The binder covered a surface of strands and loops on the transport-associated OB type 1 domain-containing protein from Campylobacterales. The site combined an exposed strand edge, a patch of leucines and a rim of polar and charged residues. All structures and binding effects described here were predicted by computation, and none is an experimental result.

Target sequence: MNILKGDIVSIKESDSLMLVFMEVEGHIFNSLLLENSDENRLEVGMDVHLIFKETEVTLATTDSIVSERNSFVSKITHIENGKVLANIRLDFLGHDINALITKGALHGLKCKVGDEFQWIVKASEVTLQTL

Starting binder, an 80-residue miniprotein: DILIVKNIRLRNGVDVVVDFLFHEDGTATFIIDQYDKRTGKTIFIARRTVKGLTQDDVLYDDRKINRLVFKEYQAWAASQ

Predicted structure:
Amino acid sequence: MNILKGDIVSIKESDSLMLVFMEVEGHIFNSLLLENSDENRLEVGMDVHLIFKETEVTLATTDSIVSERNSFVSKITHIENGKVLANIRLDFLGHDINALITKGALHGLKCKVGDEFQWIVKASEVTLQTL
Amino acid sequence: DILIVKNIRLRNGVDVVVDFLFHEDGTATFIIDQYDKRTGKTIFIARRTVKGLTQDDVLYDDRKINRLVFKEYQAWAASQ
């Protein structure tokens, strides 16, 4: 599980969707949530953990154009090969980001420790926990 | 109170949003809303208060959480 700490800076609501913008160390993340009942709504100014699975992290080359706004360039610090899956760790501002991908995907990326890649997480896969 | 807000895709492919509220008395309340693709609006499904549900369950035990939420969805669907 990847965990980052940030604060809510903006919330946009439309058509039963809620787009939550958070700042993490000067970078803007978003979470796309379905609008829920009024009880205990998220509010601007709240400190939150942003939580997302390693399997929901996609990697792309730095020159790739992607539709996801949660995309950040980081350096690969470690690659752990398993039988079916590989774990790729990146350094995001001193935080470990883990991406769990297939070995076929790893070979296609041709990535090495020290390389910079975009790491990408869908806004709909970001869980929020209040602090 | 601690709040966890999570989108969950149920076993039948239904997408819900669930608020998990963790109270100081050791109980947790979860509130389930379904996105209705036909209207573009959410539908209230259920609100339950239980003992024994933890924050770690919600974050790390997808099987337990999907089963818990799907049970409430099925009860709601049967009442429609």
């Amino acid at each position: 599980m990847n965990i980052l700490k940030g604060d809510i800076v903006s919330i946009k609501e439309s058509d039963s969707l809620m787009l939550v913008f958070m700042e993490v160390e000067g970078h803007i993340f978003n979470s796309l949530l379905l609008e829920n009942s009024d009880e205990n709504r998220l509010e601007v100014g709240m400190d939150v953990h942003l939580i997302f699975k390693e399997t929901e992290v996609t990697l792309a080359t730095t020159d790739s154009i992607v539709s996801e706004r949660n995309s950040f360039v980081s350096k690969i610090t470690h690659i752990e090969n398993g039988k079916v899956l590989a774990n790729i760790r990146l350094d995001f501002l001193g935080h470990d980001i883990n991406a769990l991908i297939t070995k076929g995907a790893l070979h296609g990326l041709k990535c090495k420790v020290g390389d910079e890649f975009q790491w990408i997480v869908k806004a709909s896969e970001v869980t929020l926990q209040t602090l | 109170d601690i709040l966890i807000v999570k989108n969950i895709r149920l076993r039948n492919g239904v997408d819900v949003v669930v608020d998990f509220l963790f109270h100081e008395d050791g109980t947790a309340t979860f509130i389930i809303d379904q996105y209705d693709k036909r209207t573009g609006k959410t539908i209230f499904i259920a609100r339950r208060t239980v003992k024994g549900l933890t924050q770690d369950d919600v974050l790390y035990d997808d099987r337990k959480i999907n089963r818990l939420v799907f049970k409430e969805y099925q009860a709601w669907a049967a009442s429609q």

The binder's first strand paired with the target's edge through backbone hydrogen bonds to target Leu128 and Thr130, while its other strands faced target Ser16, Leu34 and Asn36. Each set of swaps was made in the working design, the best binder so far, and judged against it.

## Design 1: I2L and D62L

Binder Ile2 only grazed target Gln129 and Thr130, while Asp62, in the binder's second helix, formed a salt bridge with target Lys53. The pair ranked lower and was dropped. No reliable pose emerged, but losing the charge pair was a plausible cost.

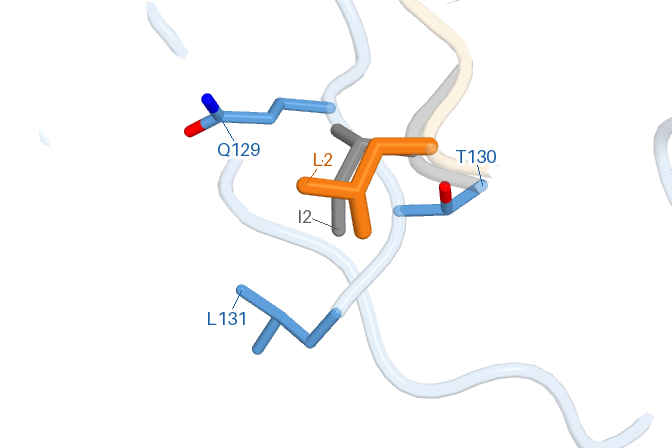
The I2L swap near target Gln129, Thr130 and Leu131, with the old side chain gray, the new one orange and target residues blue. Dashes in these pictures mark polar contacts in a single prediction; the text follows the consensus of the predictions, so the two can differ.

## Design 2: V17D and D19H

On the binder's second strand, Val17 rested against target Leu34 and Asp19 against target Asn36. The calculation strongly disfavored these swaps, so the starting design stayed. The variant could not be placed with confidence, though a carboxylate pressed against leucine would be expected to shed water with little compensation.

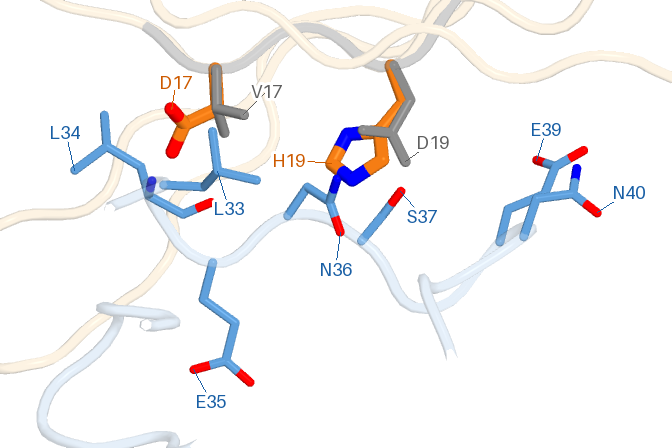
V17D and D19H laid onto the earlier design's pose, near target Leu33, Leu34 and Asn36.

## Design 3: R11F and D15P

Arg11, in a binder loop, had no lasting target contact, and second-strand Asp15 brushed target Leu34. This design ranked higher and became the working design. Neither new residue steadily touched the target, and contacts elsewhere were both gained and lost, leaving the result unexplained. Proline may have stiffened the local backbone, but it was not tested alone.

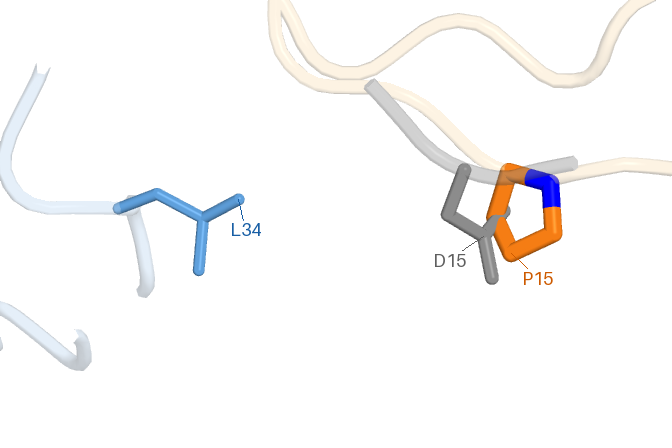
The D15P swap beside target Leu34.

## Design 4: I4T

Ile4, on the binder's first strand, lay against target Gln129. Threonine scored far below it and was rejected. The new residue only skimmed target Thr127, Leu128 and Gln129. Both side chains are beta-branched and suit strands, so the loss probably came from giving up isoleucine's nonpolar bulk.

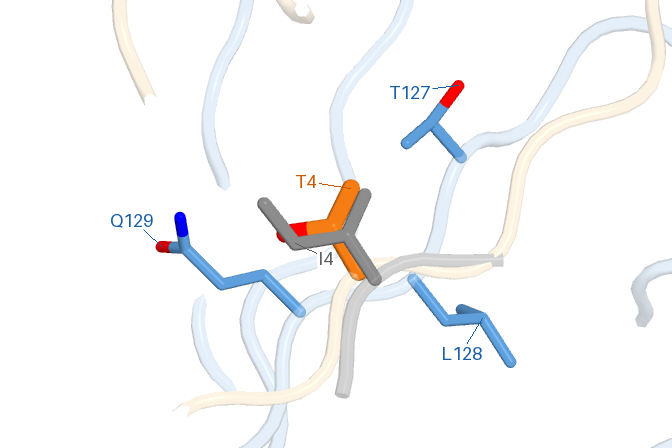
The I4T swap opposite target Thr127, Leu128 and Gln129.

## Design 5: I2T and T42S

Binder Ile2 lightly touched the target's last residues, and fourth-strand Thr42 hydrogen-bonded to target Ser16 through both backbone and side chain. The calculation favored the pair, and both swaps were carried forward. Thr2 remained peripheral, while Ser42 kept only the backbone bond. With no new contact appearing, the interface offered no clear reason for the gain.

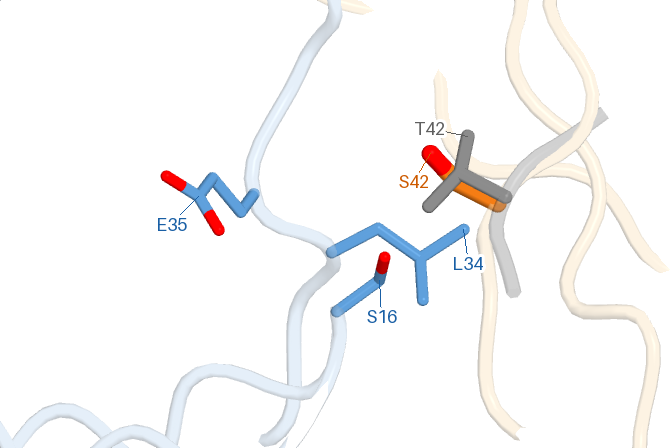
The T42S swap with target Ser16, Leu34 and Glu35.

## Design 6: I4K and D62Y

These swaps replaced the isoleucine that leaned on target Gln129 and the aspartate that paired with target Lys53. The result ranked far lower and was discarded. Its pose was uncertain. Either change could have hurt, since lysine brought charge to a nonpolar position and tyrosine could not form the salt bridge.

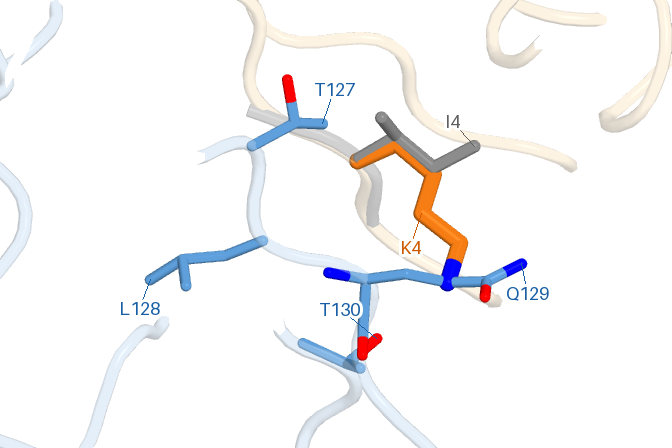
I4K laid onto the earlier design's pose, beside target Thr127 through Thr130.

## Design 7: K41L

Lys41, on the binder's fourth strand, made only glancing contact with target Ser16. Leucine scored about level with it, leaving the working design unchanged. It settled against target Asp15, but a nonpolar side chain presumably gained little from a charged partner.

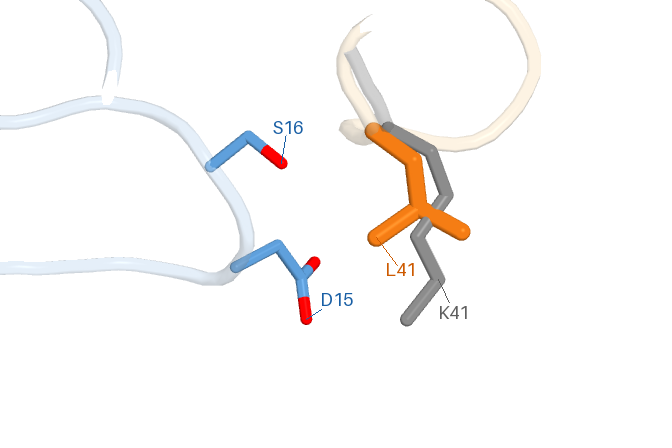
The K41L swap near target Asp15 and Ser16.

## Design 8: V5N, V17R and D19H

Binder Val5 touched target Leu33 and paired its backbone with target Leu128. Val17 met target Leu34, and Asp19 hydrogen-bonded to target Asn36. The trio was heavily disfavored and set aside. There was no dependable pose to inspect, but asparagine and arginine were likely poor substitutes for valines facing leucines.

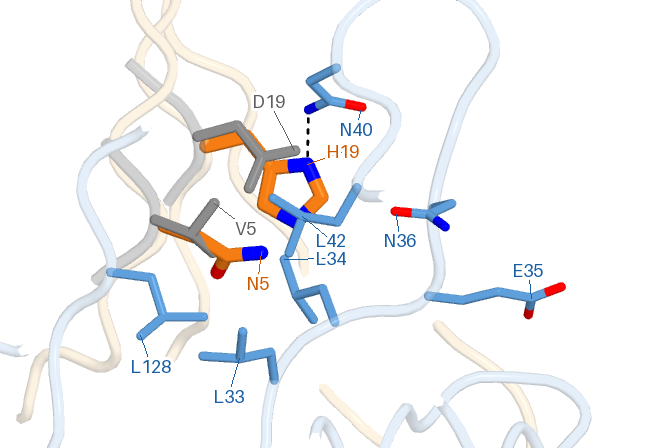
V5N and D19H with target residues including Leu33, Asn36, Leu42 and Leu128.

## Design 9: D19Q

Here binder Asp19, the hydrogen-bond partner of target Asn36, was changed alone. Glutamine scored above it and entered the working design. It preserved the hydrogen bond and also lay against that asparagine. The longer, neutral side chain probably added contact surface while still offering a polar tip.

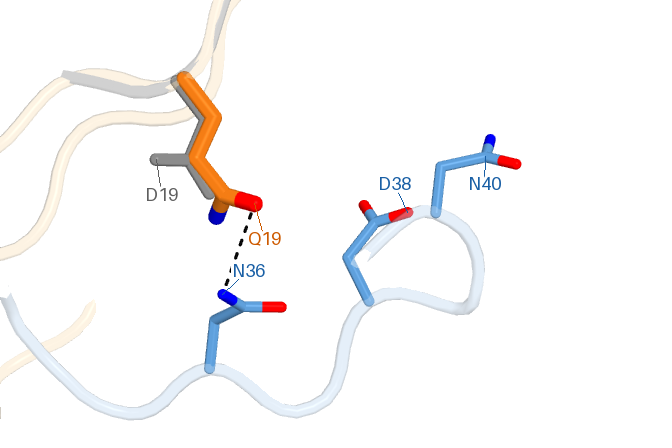
The D19Q swap with target Asn36, Asp38 and Asn40.

## Design 10: Q34M and G40F

Binder Gln34 grazed target Leu34, and binder Gly40 shared a backbone hydrogen bond with target Ser16. This combination scored far below the working design and was not kept. Met34 stayed marginal, whereas Phe40 lost the bond and only brushed target Asp15 and Ser16. Glycine may have allowed a close approach or backbone shape that phenylalanine could not, although the swaps were never separated.

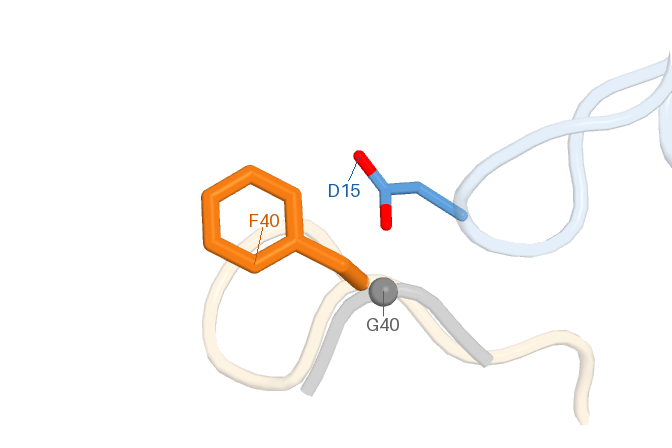
The G40F swap beside target Asp15.

## Design 11: D33Y

Asp33, on the binder's third strand, was then just within reach of target Leu34 and Asn36. The ranking hardly moved, and aspartate was retained. Tyrosine only skimmed target Leu34 and Ser37, suggesting that its ring found no snug site.

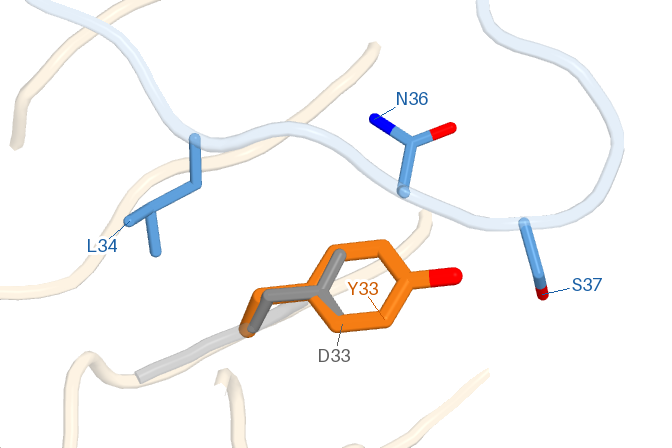
The D33Y swap near target Leu34, Asn36 and Ser37.

## Design 12: Y35K

Farther along that strand, binder Tyr35 covered target Leu17 and Leu34. The calculation disfavored lysine, so tyrosine stayed. Lys35 rested on target Ser16 instead, and giving up aromatic contact with the leucines likely outweighed the contacts gained elsewhere.

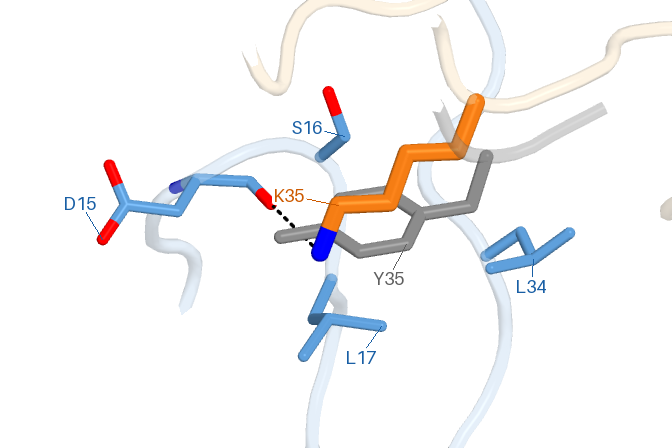
The Y35K swap with target Asp15, Ser16, Leu17 and Leu34.

## Design 13: V17T, H23R and F44E

Binder Val17 sat against target Leu34, while binder His23 and Phe44 had no persistent target partners. Together the swaps ranked higher, and all were adopted. Thr17 touched target Leu33 and Leu34 and hydrogen-bonded to the latter's backbone. Glu44 bonded to target Asn36, and Arg23 made no steady contact.

Threonine resembles valine in shape but carries a hydroxyl, which may explain why it fitted where aspartate and arginine apparently had not. Credit could not be assigned to one swap, however, and other contacts shifted too: binder Gln19 and Ile31 reached target Glu39, while binder Gly40 lost its bond to target Ser16.

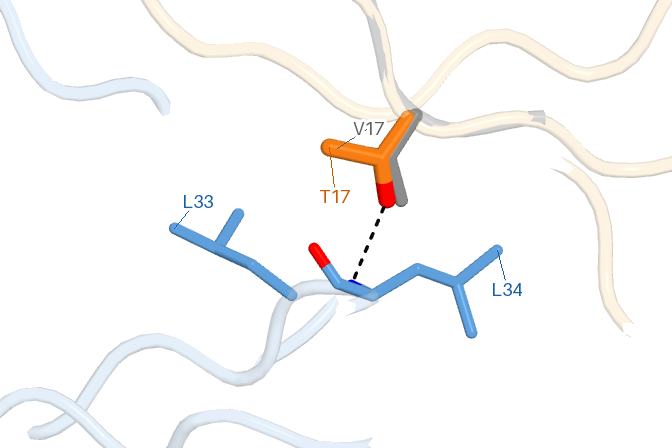
The V17T swap beside target Leu33 and Leu34.

## Design 14: L3G, Q19H and Y35L

Binder Leu3 nestled among target Arg41, Leu42 and Thr130. Gln19 bonded to the backbone of target Glu39, and Tyr35 by now only brushed target Leu34. The variant ranked lower and was dropped. Gly3 kept the backbone bonds to target Thr130 but lost the side-chain packing. His19 bonded to target Asn40 and Leu35 met target Leu34, apparently too little to compensate.

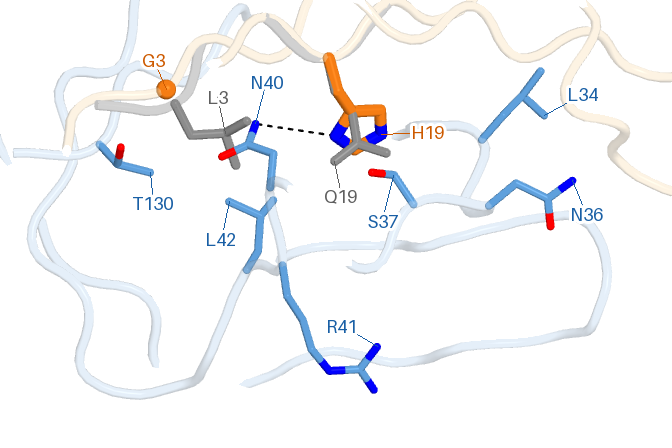
L3G and Q19H with target residues including Asn40, Arg41, Leu42 and Thr130.

## Design 15: L21D and D33T

Binder Leu21 lay along target Arg41, and binder Asp33 both touched and hydrogen-bonded to target Asn36. The calculation showed no real preference, so neither swap was kept. Asp21 formed a salt bridge with the arginine, while Thr33 retained the hydrogen bond and contacted target Leu34. These looked like even trades, perhaps because water competes strongly with surface salt bridges.

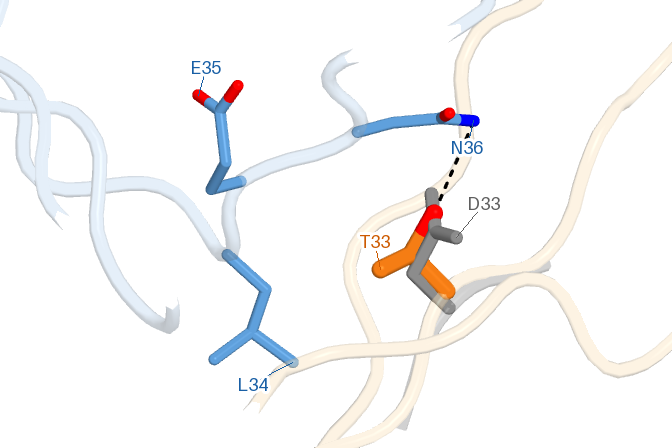
The D33T swap with target Leu34, Glu35 and Asn36.

## Design 16: L3G and L59N

Binder Leu3 fitted against target Arg41, Leu42 and Thr130, and first-helix Leu59 against target Ile51. Replacing both scored far below the working design, which was retained. Gly3 again held only its backbone bonds, and Asn59 scarcely reached the isoleucine. Strand pairing seemingly could not make up for the missing hydrophobic contacts.

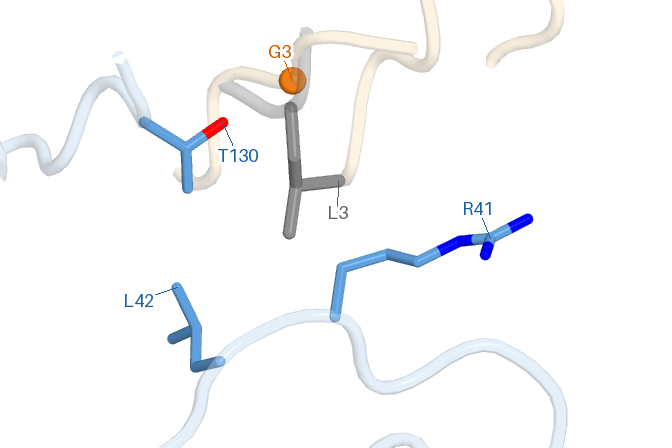
The L3G swap near target Arg41, Leu42 and Thr130.

## The final design and its lessons

Design 13 was the best overall and ranked far above the start in predicted binding. It carried I2T, R11F, D15P, V17T, D19Q, H23R, T42S and F44E.

Final sequence: DTLIVKNIRLFNGVPVTVQFLFREDGTATFIIDQYDKRTGKSIEIARRTVKGLTQDDVLYDDRKINRLVFKEYQAWAASQ

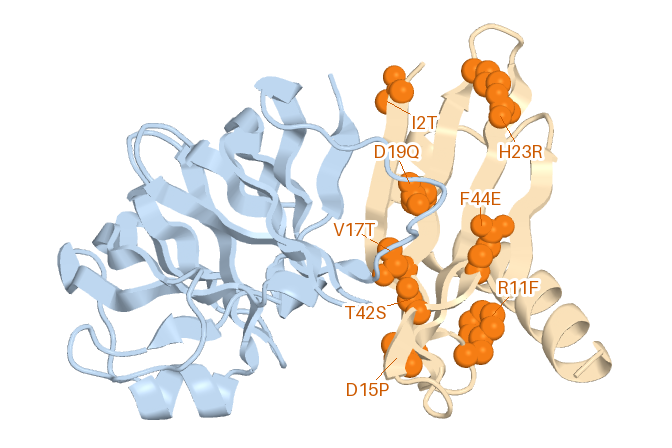
The final complex, with the target pale blue, the binder pale orange and side chains that differ from the start as orange spheres.

The predictions favored a binder strand paired with the target's edge and carrying nonpolar side chains at Leu3, Ile4 and Val5, with the cleanest evidence at Ile4. Beside target Leu33 and Leu34, they favored a small branched residue at binder position 17 and preferred tyrosine to lysine at 35. The target loop holding Asn36 and Glu39 suited hydrogen-bonding partners such as binder Gln19 and possibly Glu44. On the helices, the favored designs kept Leu59 against target Ile51 and acidic Asp62 against target Lys53.

Binder positions 21, 33 and 41 tolerated the swaps tried. The changes to avoid, mostly inferred from combined swaps, were shrinking the nonpolar anchors or making them polar, putting charge against the leucine patch, adding bulk at binder Gly40 and removing the acid at position 62.